# Nanobody design against the transcriptional regulator MraZ

Target, MraZ from Paracoccaceae (possibly a single domain): MARRFRGESDHKVDAKGRVSIPASFRRVIEACDPEWTEGLPPRLIIVYGGATRNYLEGFTIEAMDEVDEKIARLPRASGRRRAMERLYSAQVIDTVVDETGRIVLPAKLREKIGLTNMAKFVASGDTFEIWEPDAYDASIEAYGDEDFDPNVDPSIYLDGDYD

Starting nanobody, numbered sequentially along the chain: QVQLQESGGGSVQAGGSLKLSCAASGRTFSRYAMGWFRQAPGQDREFVATISWSGNTYYADSVKGRFTISRDNAKNTGYLQMNSLKPEDTAVYYCAALRDVFSQDEDEAEYWGQGTQVTVSS

Co-folded model of the target and the binder:
Amino acid sequence: MARRFRGESDHKVDAKGRVSIPASFRRVIEACDPEWTEGLPPRLIIVYGGATRNYLEGFTIEAMDEVDEKIARLPRASGRRRAMERLYSAQVIDTVVDETGRIVLPAKLREKIGLTNMAKFVASGDTFEIWEPDAYDASIEAYGDEDFDPNVDPSIYLDGDYD
Amino acid sequence: QVQLQESGGGSVQAGGSLKLSCAASGRTFSRYAMGWFRQAPGQDREFVATISWSGNTYYADSVKGRFTISRDNAKNTGYLQMNSLKPEDTAVYYCAALRDVFSQDEDEAEYWGQGTQVTVSS
């Protein structure tokens, strides 16, 4: 099943904020949209919140349903639930992929992540991310200061015997 | 592939109410955002309200609190409830199918209806 995103690529953003989605990402979005059939534009949800995020996060309908279920299990009055609802329910837009394989990124969202004429699409399992390309490169460079050793091939984490 | 037809326009006295309907053809309408725009004589079309496929709404400042946009995807129909109407609301009102709820320029619409006249007399 094509329910996970893979790969990364750079795509041109036009003056109206239109940008092509990678063809393989479009297939995942279609496969994870209940009631999608050929000829309908597949639906997705873009999370634009998160004060520390320099990227947008794209969700399939099925992936967002799973997040909604996890949130619903949290205590109604908890601060954690409210924080997750702000991020995944309030600070989102719902959109579609059009017949030409493009989405529209509104100016508000482009301004938030510093996007101008190029966007990088980056797979992140059952979601994907949209970055300004230089910001993405900077994020990778800053990433490796904790329980991750950048001098070791990360494939060792598939097998706990090589600690 | 989508055809849009407005109805519900007419004449009303200031302070009155009207409800506009936008009947859509085509199975893709439920996947678009939809919006209402209006055009007074000698002016450009201006944004009034939009609603996403999941029900999120946005309004022009001039109509907030007075107008309510809604949709019924099972009936392939959008609505604009207009309350507390003013003479400056007089215009031809157009329904549009849009790519997103932030589409506020007329060149961002995928499909347009034919328009329905709303006249508010003092």
């Amino acid at each position: 099943m094509a329910r996970r995103f893979r790969g990364e690529s750079d795509h041109k953003v036009d003056a109206k904020g239109r940008v092509s989605i990678p063809a393989s990402f479009r297939r995942v979005i279609e496969a994870c949209d209940p009631e999608w059939t050929e000829g309908l534009p597949p639906r997705l949800i873009i999370v634009y919140g998160g004060a520390t995020r320099n990227y947008l996060e794209g969700f399939t309908i099925e992936a967002m349903d799973e997040v909604d279920e996890k949130i619903a299990r949290l205590p109604r009055a908890s601060g954690r639930r409210r924080a997750m609802e702000r991020l995944y329910s309030a600070q989102v837009i719902d959109t579609v992929v059009d017949e030409t394989g493009r989405i529209v990124l509104p100016a508000k969202l482009r301004e938030k992540i510093g996007l101008t004429n190029m966007a990088k699409f980056v797979a992140s399992g059952d979601t994907f991310e949209i970055w300004e390309p230089d910001a993405y490169d900077a994020s990778i460079e800053a990433y490796g200061d904790e329980d991750f050793d950048p001098n070791v091939d990360p494939s060792i984490y598939l097998d706990g015997d090589y600690d | 592939q989508v055809q849009l037809q407005e109805s519900g326009g007419g004449s009303v006295q200031a302070g009155g109410s009207l409800k506009l309907s936008c009947a859509a053809s085509g199975r893709t309408f439920s996947r678009y955002a939809m919006g209402w725009f209006r055009q007074a004589p000698g002016q450009d079309r201006e944004f009034v309200a939009t609603i996403s496929w999941s029900g999120n709404t946005y309004y022009a400042d001039s109509v907030k609190g007075r107008f309510t946009i809604s949709r019924d995807n099972a009936k392939n129909t959008g609505y604009l409830q207009m309350n507390s109407l003013k003479p400056e609301d007089t215009a031809v009102y157009y329904c549009a199918a849009l790519r997103d709820v932030f589409s506020q320029d007329e060149d961002e619409a995928e499909y347009w209806g034919q328009g329905t006249q709303v006249t508010v007399s003092s």

All structures and effects on binding described here were computed, and none was measured in an experiment.

## Trial 1: R31→Q

R31→Q, in the binder's CDR1, probably impaired binding severely. R31 had formed a salt bridge with target D33, hydrogen-bonded to the backbone of E35 and P41, and rested against L40, P41 and the like-charged R43. With glutamine, the complex could not be modelled reliably. A shorter, neutral side chain presumably could not replace this mix of charge pairing and packing.

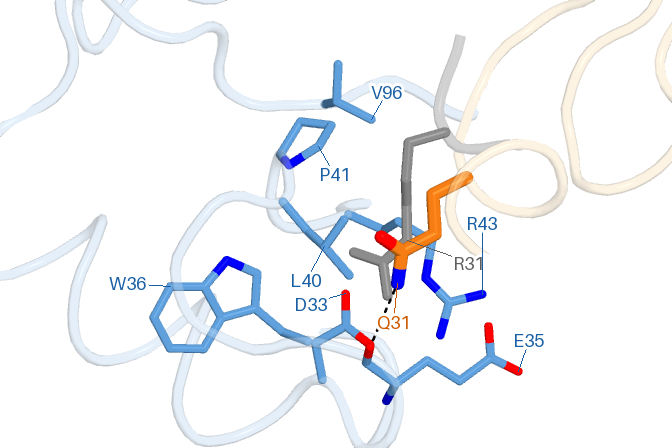
R31→Q, with the old side chain in gray, the new one in orange and target residues, including D33, P41 and R43, in blue. The close-ups each come from a single predicted structure, whose polar contacts are dashed; the text follows the consensus of the predictions, so the two can differ.

## Trial 2: T28→D

Given T28→D, predicted binding dropped. This CDR1 threonine had lain against target L40 and P41, and the mutant had no dependable docked structure. A carboxylate may have been a poor match for that nonpolar patch.

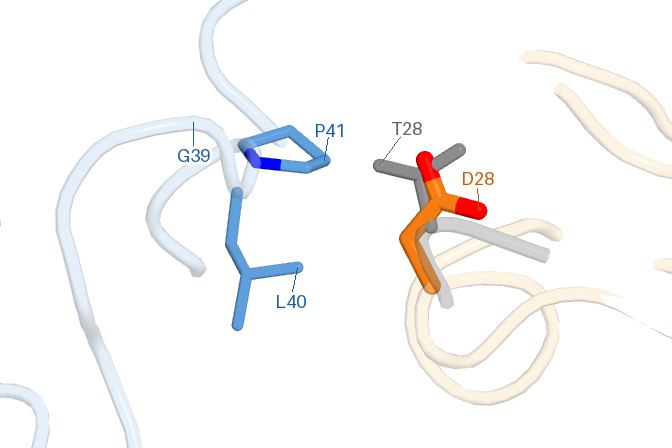
T28→D beside target G39, L40 and P41.

## Trial 3: D100→N

With D100→N in CDR3, the complex was predicted to form much more readily. D100 had packed against target P106. N100 leaned on I93 instead, and the backbone of neighbouring binder R99 gained a hydrogen bond to target T95.

Asparagine is about the size of aspartate but uncharged, so it is cheaper to bury, which may have let the loop settle against the target strand. The mutant became the parent, the design on which subsequent mutations were made.

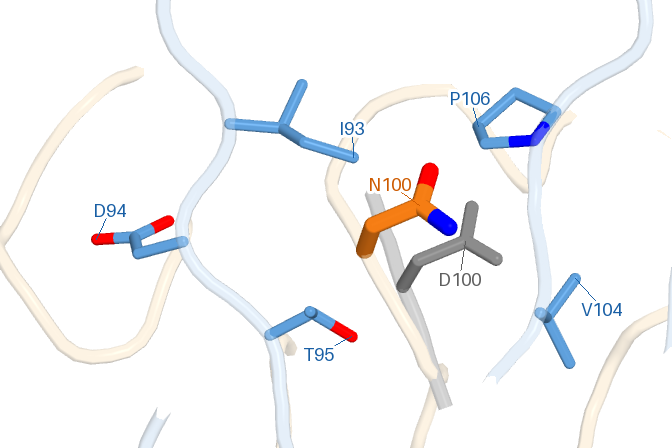
D100→N with target I93, T95, V104 and P106.

## Trial 4: R31→Q

Here is what R31→Q did to the new parent: it sharply lowered predicted affinity. The arginine had still been paired with target D33 and packed along L40 and P41, and glutamine again left the binding mode uncertain. The improved CDR3 apparently could not compensate.

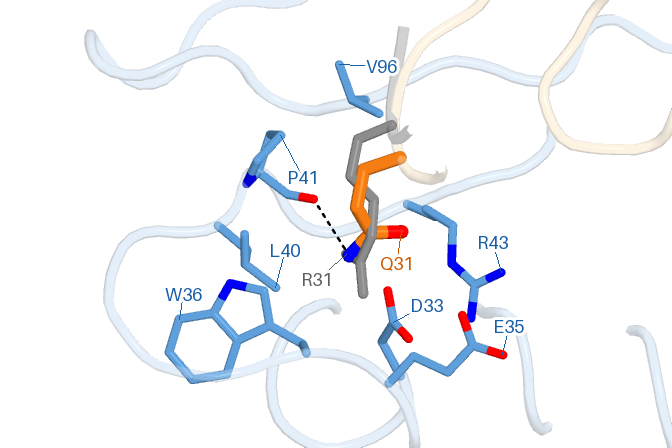
R31→Q amid target D33, E35, L40, P41 and R43.

## Trial 5: R99→P

For R99→P in CDR3, the predicted call was enhanced binding. R99 had a salt bridge with target D98 but also sat near the positive R18. Proline gave up both while keeping the backbone hydrogen bond to T95 and the packing on V104.

Elsewhere, binder Y32 came to rest on target P41, binder Y111 hydrogen-bonded to E99, and binder E110 approached the like-charged D98. Binder R27 and R31 lost hydrogen bonds to the target backbone at E38 and E35, respectively. Relief of the repulsion from R18, or a stiffer loop, may have outweighed the losses. This became the parent.

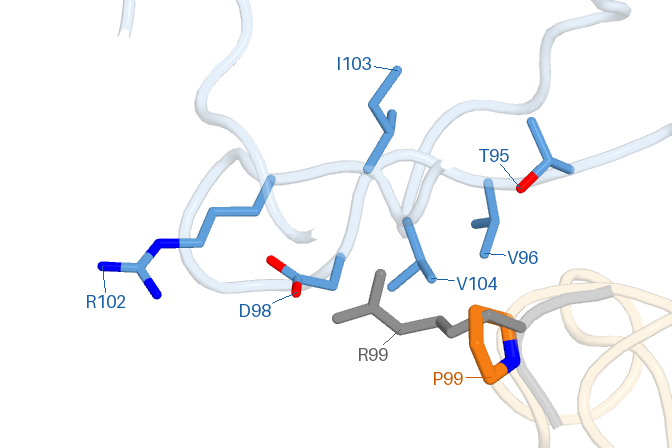
R99→P near target T95, D98 and V104.

## Trial 6: R31→E, S52→K and Y111→R

Owing to R31→E, S52→K and Y111→R together, the modelled complex weakened greatly. In the parent, R31 had paired with target D33, S52 in CDR2 had hydrogen-bonded to D94, and Y111 in CDR3 to E99. No reliable arrangement emerged for the mutant. Reversing the charge facing D33 was a plausible cause, although the trial did not separate the mutations.

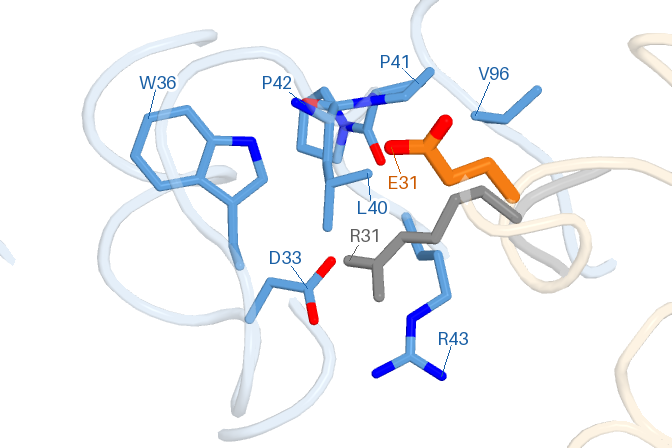
R31→E, with the variant laid onto the parent's pose, near target D33, P41 and R43.

## Trial 7: T28→Y, Y32→R and W53→K

T28→Y, Y32→R and W53→K probably did great harm to binding. T28 and Y32 in CDR1 had both touched target P41, with Y32 also reaching V96. W53 in CDR2 had nestled against R43, I45, I61 and D94 and hydrogen-bonded to the T95 backbone.

The mutant could not be placed on the target with confidence. Exchanging aromatic rings for positive side chains near target R43 may have cost packing and added repulsion, but no single mutation could be blamed.

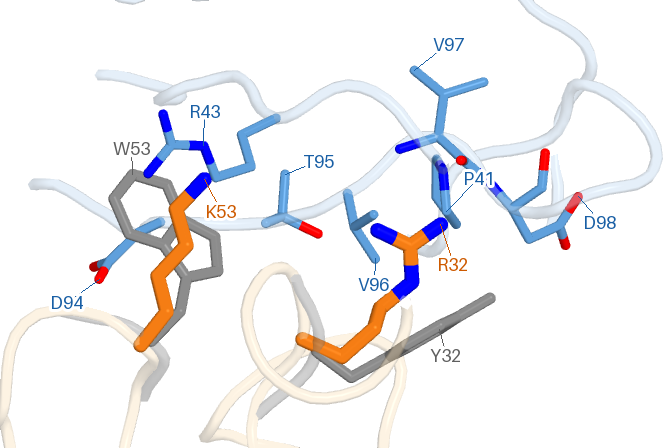
W53→K and Y32→R, with the variant laid onto the parent's pose, near target P41, R43, D94 and V96.

## Trial 8: T28→L, P99→D and N100→V

Given T28→L, P99→D and N100→V, predicted binding fell steeply. L28 touched target L40 in place of P41. D99 kept the backbone hydrogen bond to T95, but lost the packing on V104 and put a negative charge near D98. V100 rested on T95 and V104, without the I93 contact or the hydrogen bond that N100 had by then made to the V104 backbone.

Binder D107 also lost its salt bridge with target K16, and binder Y32 left V96. Small gains by binder R31 and W53 did not offset this. The new repulsion and lost polar contacts may all have contributed.

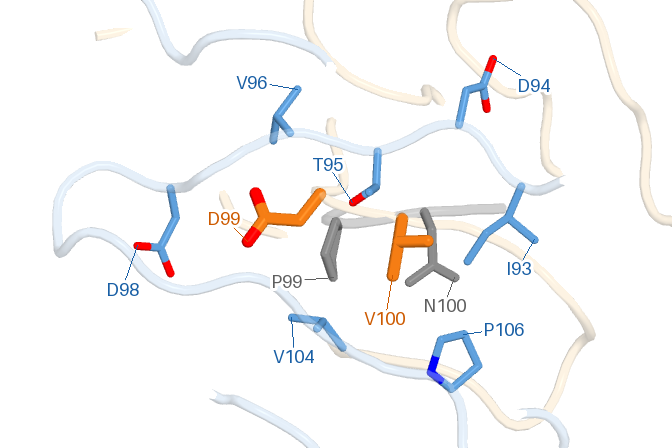
N100→V and P99→D with target I93, T95, D98 and V104.

## Trial 9: S103→L

With S103→L in CDR3, the complex was predicted to form about as readily as before. The serine had no lasting contact with the target. Leucine packed against V104 and P106, and binder N100 picked up contact with T95. Why the added packing brought no clear benefit was not evident, and the parent stayed the same.

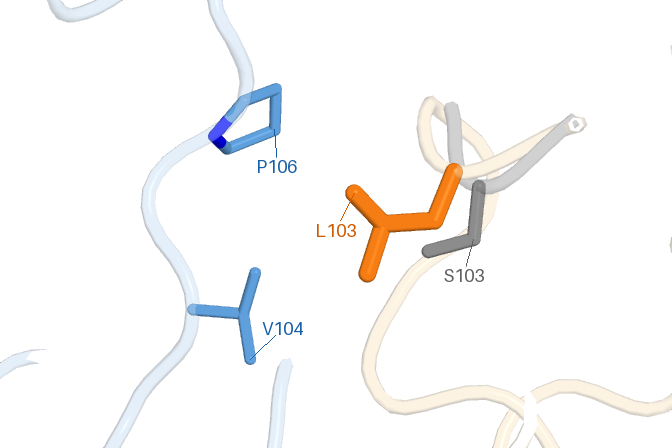
S103→L beside target V104 and P106.

## Trial 10: D107→Y

As for what D107→Y did to this binder, it lowered predicted affinity. The CDR3 aspartate had formed a salt bridge with target K16, whereas tyrosine only grazed K16 and R18. Binder R31 regained its hydrogen bond to the E35 backbone, but that apparently did not make up for the lost polar link to K16.

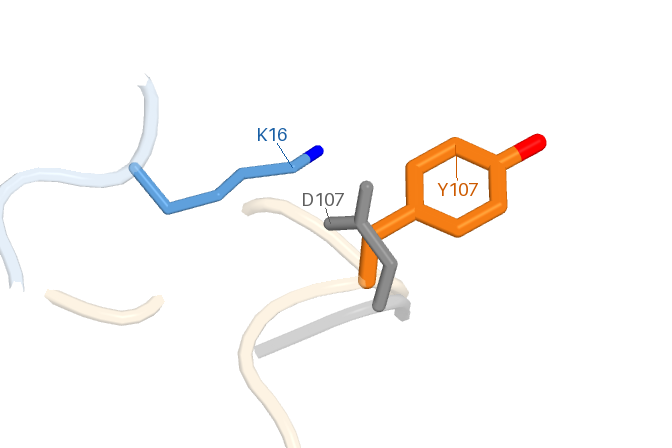
D107→Y next to target K16.

## Trial 11: R31→F

The prediction for R31→F was reduced binding. Phenylalanine spread across target E35, W36, L40, P41 and R43, but could make neither the salt bridge with D33 nor the hydrogen bond to the P41 backbone. The setback was smaller than with glutamine on earlier parents. This suggested that packing supplied part of what the site needed, while arginine supplied the polar contacts too.

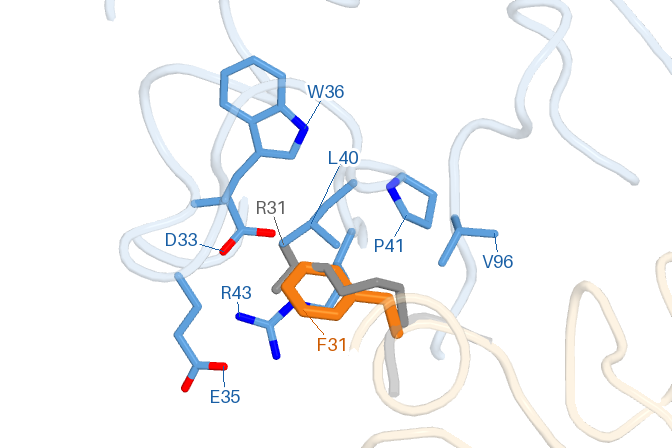
R31→F among target D33, E35, W36, L40, P41 and R43.

## Trial 12: D107→L

Owing to D107→L, the modelled complex weakened. Leucine lay against target K16 but could not pair with its charge as aspartate had. As with tyrosine, touching the lysine seemed a poor substitute for a polar interaction.

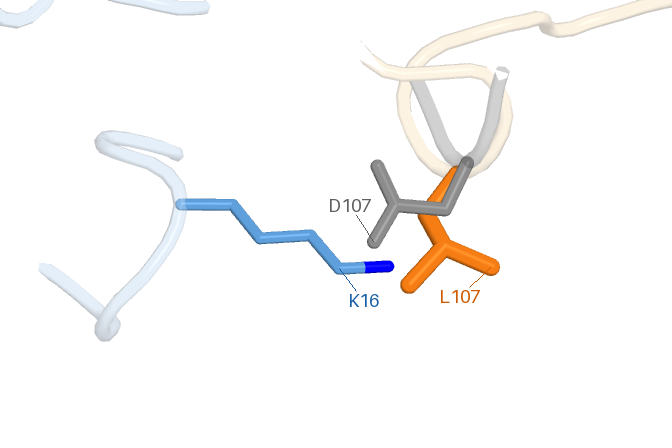
D107→L next to target K16.

## Trial 13: R27→D

R27→D, in CDR1, probably impaired binding. Both side chains packed against target L40, and binder T28 gained contact with it too, so the contacts did not explain the loss. One possibility was that a negative charge was unwelcome near the acidic target loop carrying E35.

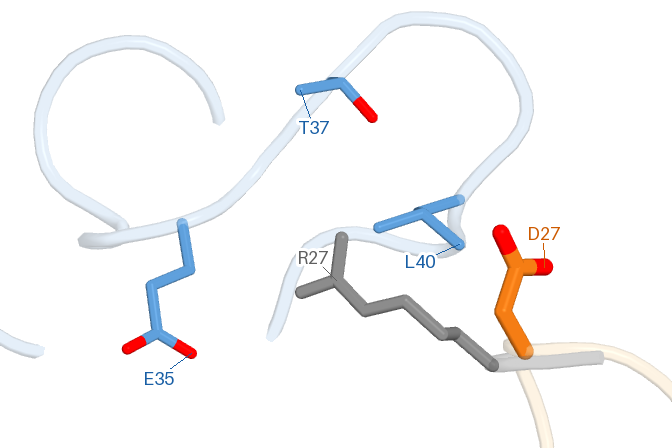
R27→D near target E35, T37 and L40.

## Trial 14: S54→N, D107→G and Y111→E

Given S54→N, D107→G and Y111→E, predicted binding stayed roughly level. In CDR2, N54 merely rested on target D94, to which S54 had hydrogen-bonded, but binder N56 took up a hydrogen bond to that residue. G107 replaced the salt bridge to K16 with a hydrogen bond from its backbone. E111 lost the link to E99 and found no steady partner.

Binder R27 and R31 also regained hydrogen bonds, to target T37 and the E35 backbone. Gains and losses may have cancelled, and keeping a polar link to K16 could explain why glycine was tolerated in this combination. The parent was retained.

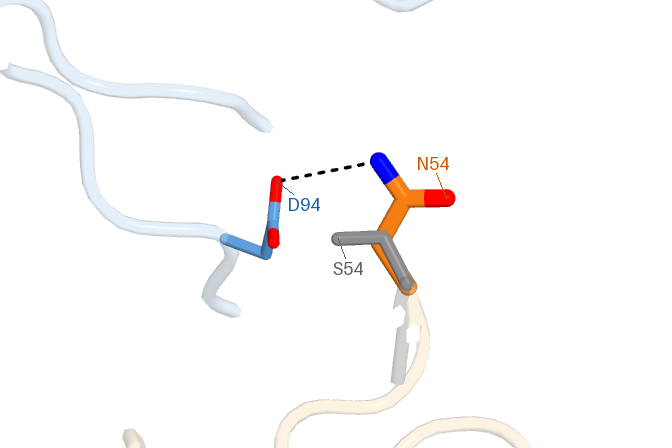
S54→N beside target D94.

## Trial 15: N56→R, Y58→D and S103→L

With N56→R and Y58→D in CDR2 and S103→L in CDR3, the complex was predicted to form more readily. N56 had only brushed target D94, whereas the longer arginine hydrogen-bonded to the V92 backbone. Position 58 had no steady target contact before or after. L103 again packed on V104 and P106. Binder N100 gained packing and a hydrogen bond with T95, while binder Y32 left P41.

Since S103→L alone had made little difference, the gain probably required at least one of the CDR2 mutations. R56 had the visible new contact, but was not tested alone. All three were carried into the new parent.

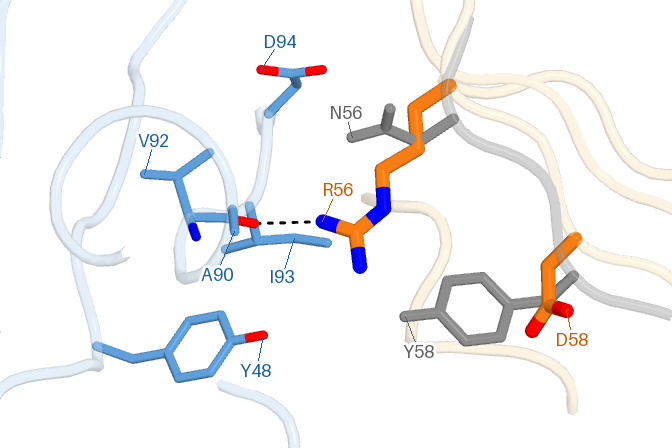
N56→R and Y58→D near target Y48, A90, V92 and D94.

## Trial 16: R27→D, S52→K and Y111→W

Here is what R27→D, S52→K and Y111→W did: they greatly lowered predicted affinity. D27 kept only a faint contact with target L40. K52 lay against D94 without the serine's hydrogen bond, and W111 lost the tyrosine's link to E99.

Binder R56 traded its hydrogen bond with the V92 backbone for a salt bridge with D94, and binder L103 came away from V104 and P106. R27→D had already been unfavorable alone, and the long lysine may have added to the damage by displacing nearby contacts.

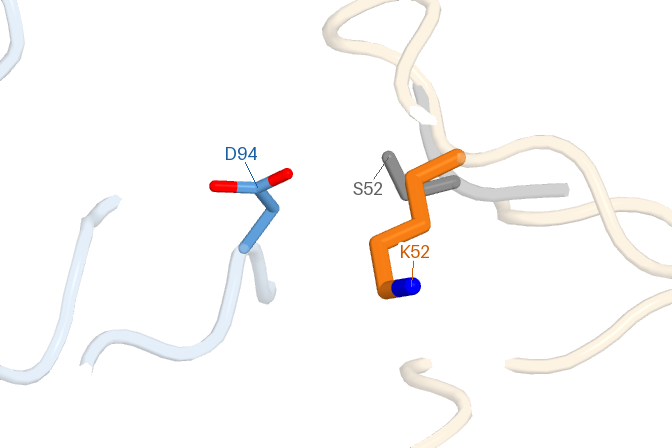
S52→K beside target D94.

## Final design

The best design came from trial 15 and carried N56→R, Y58→D, R99→P, D100→N and S103→L. Its interface was modelled with confidence, and its predicted binding was far better than that of the starting nanobody.

Final sequence: QVQLQESGGGSVQAGGSLKLSCAASGRTFSRYAMGWFRQAPGQDREFVATISWSGRTDYADSVKGRFTISRDNAKNTGYLQMNSLKPEDTAVYYCAALPNVFLQDEDEAEYWGQGTQVTVSS

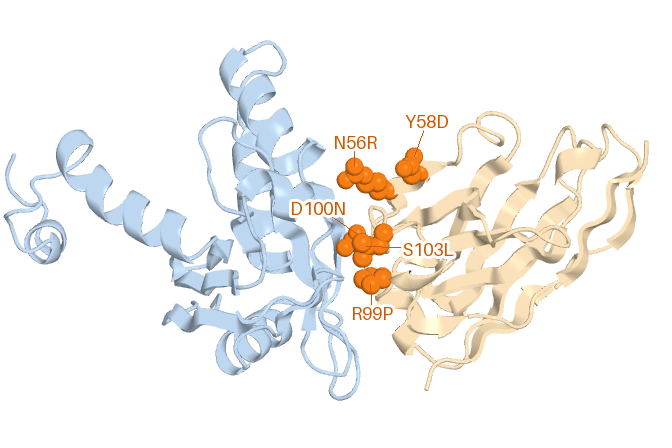
The whole final complex, with the target in pale blue, the binder in pale orange and side chains that differ from the start as orange spheres.

## What the target wants from a binder

In CDR1, the predictions favored arginine at 31, able to pair with target D33 while packing on P41. They also favored keeping R27 and T28 against target L40 and P41, with aspartate unwelcome at either position.

Along the target strand from V92 to V96, the best design placed small hydroxyl side chains at 52 and 54 beside D94, tryptophan at 53 reaching R43, I45 and I61, tyrosine at 32 on V96, and arginine at 56 reaching the V92 backbone. These were varied only in combinations, so their individual importance remained uncertain.

In CDR3, the clearest predicted gains came from neutral residues: asparagine at 100, which hydrogen-bonded to target T95 and the V104 backbone, and proline at 99 against V104. Binder F102, never mutated, covered target Y48, I93, P106 and L109. Position 107 appeared to need a polar link to target K16, as aspartate provided.

The predictions argued against burying a negative charge at 100, and against trading the polar contacts at 31 or 107 for hydrophobic bulk. Lysine at 52 or 53 and aspartate at 99 appeared only in combinations that fared much worse, and so also warranted caution.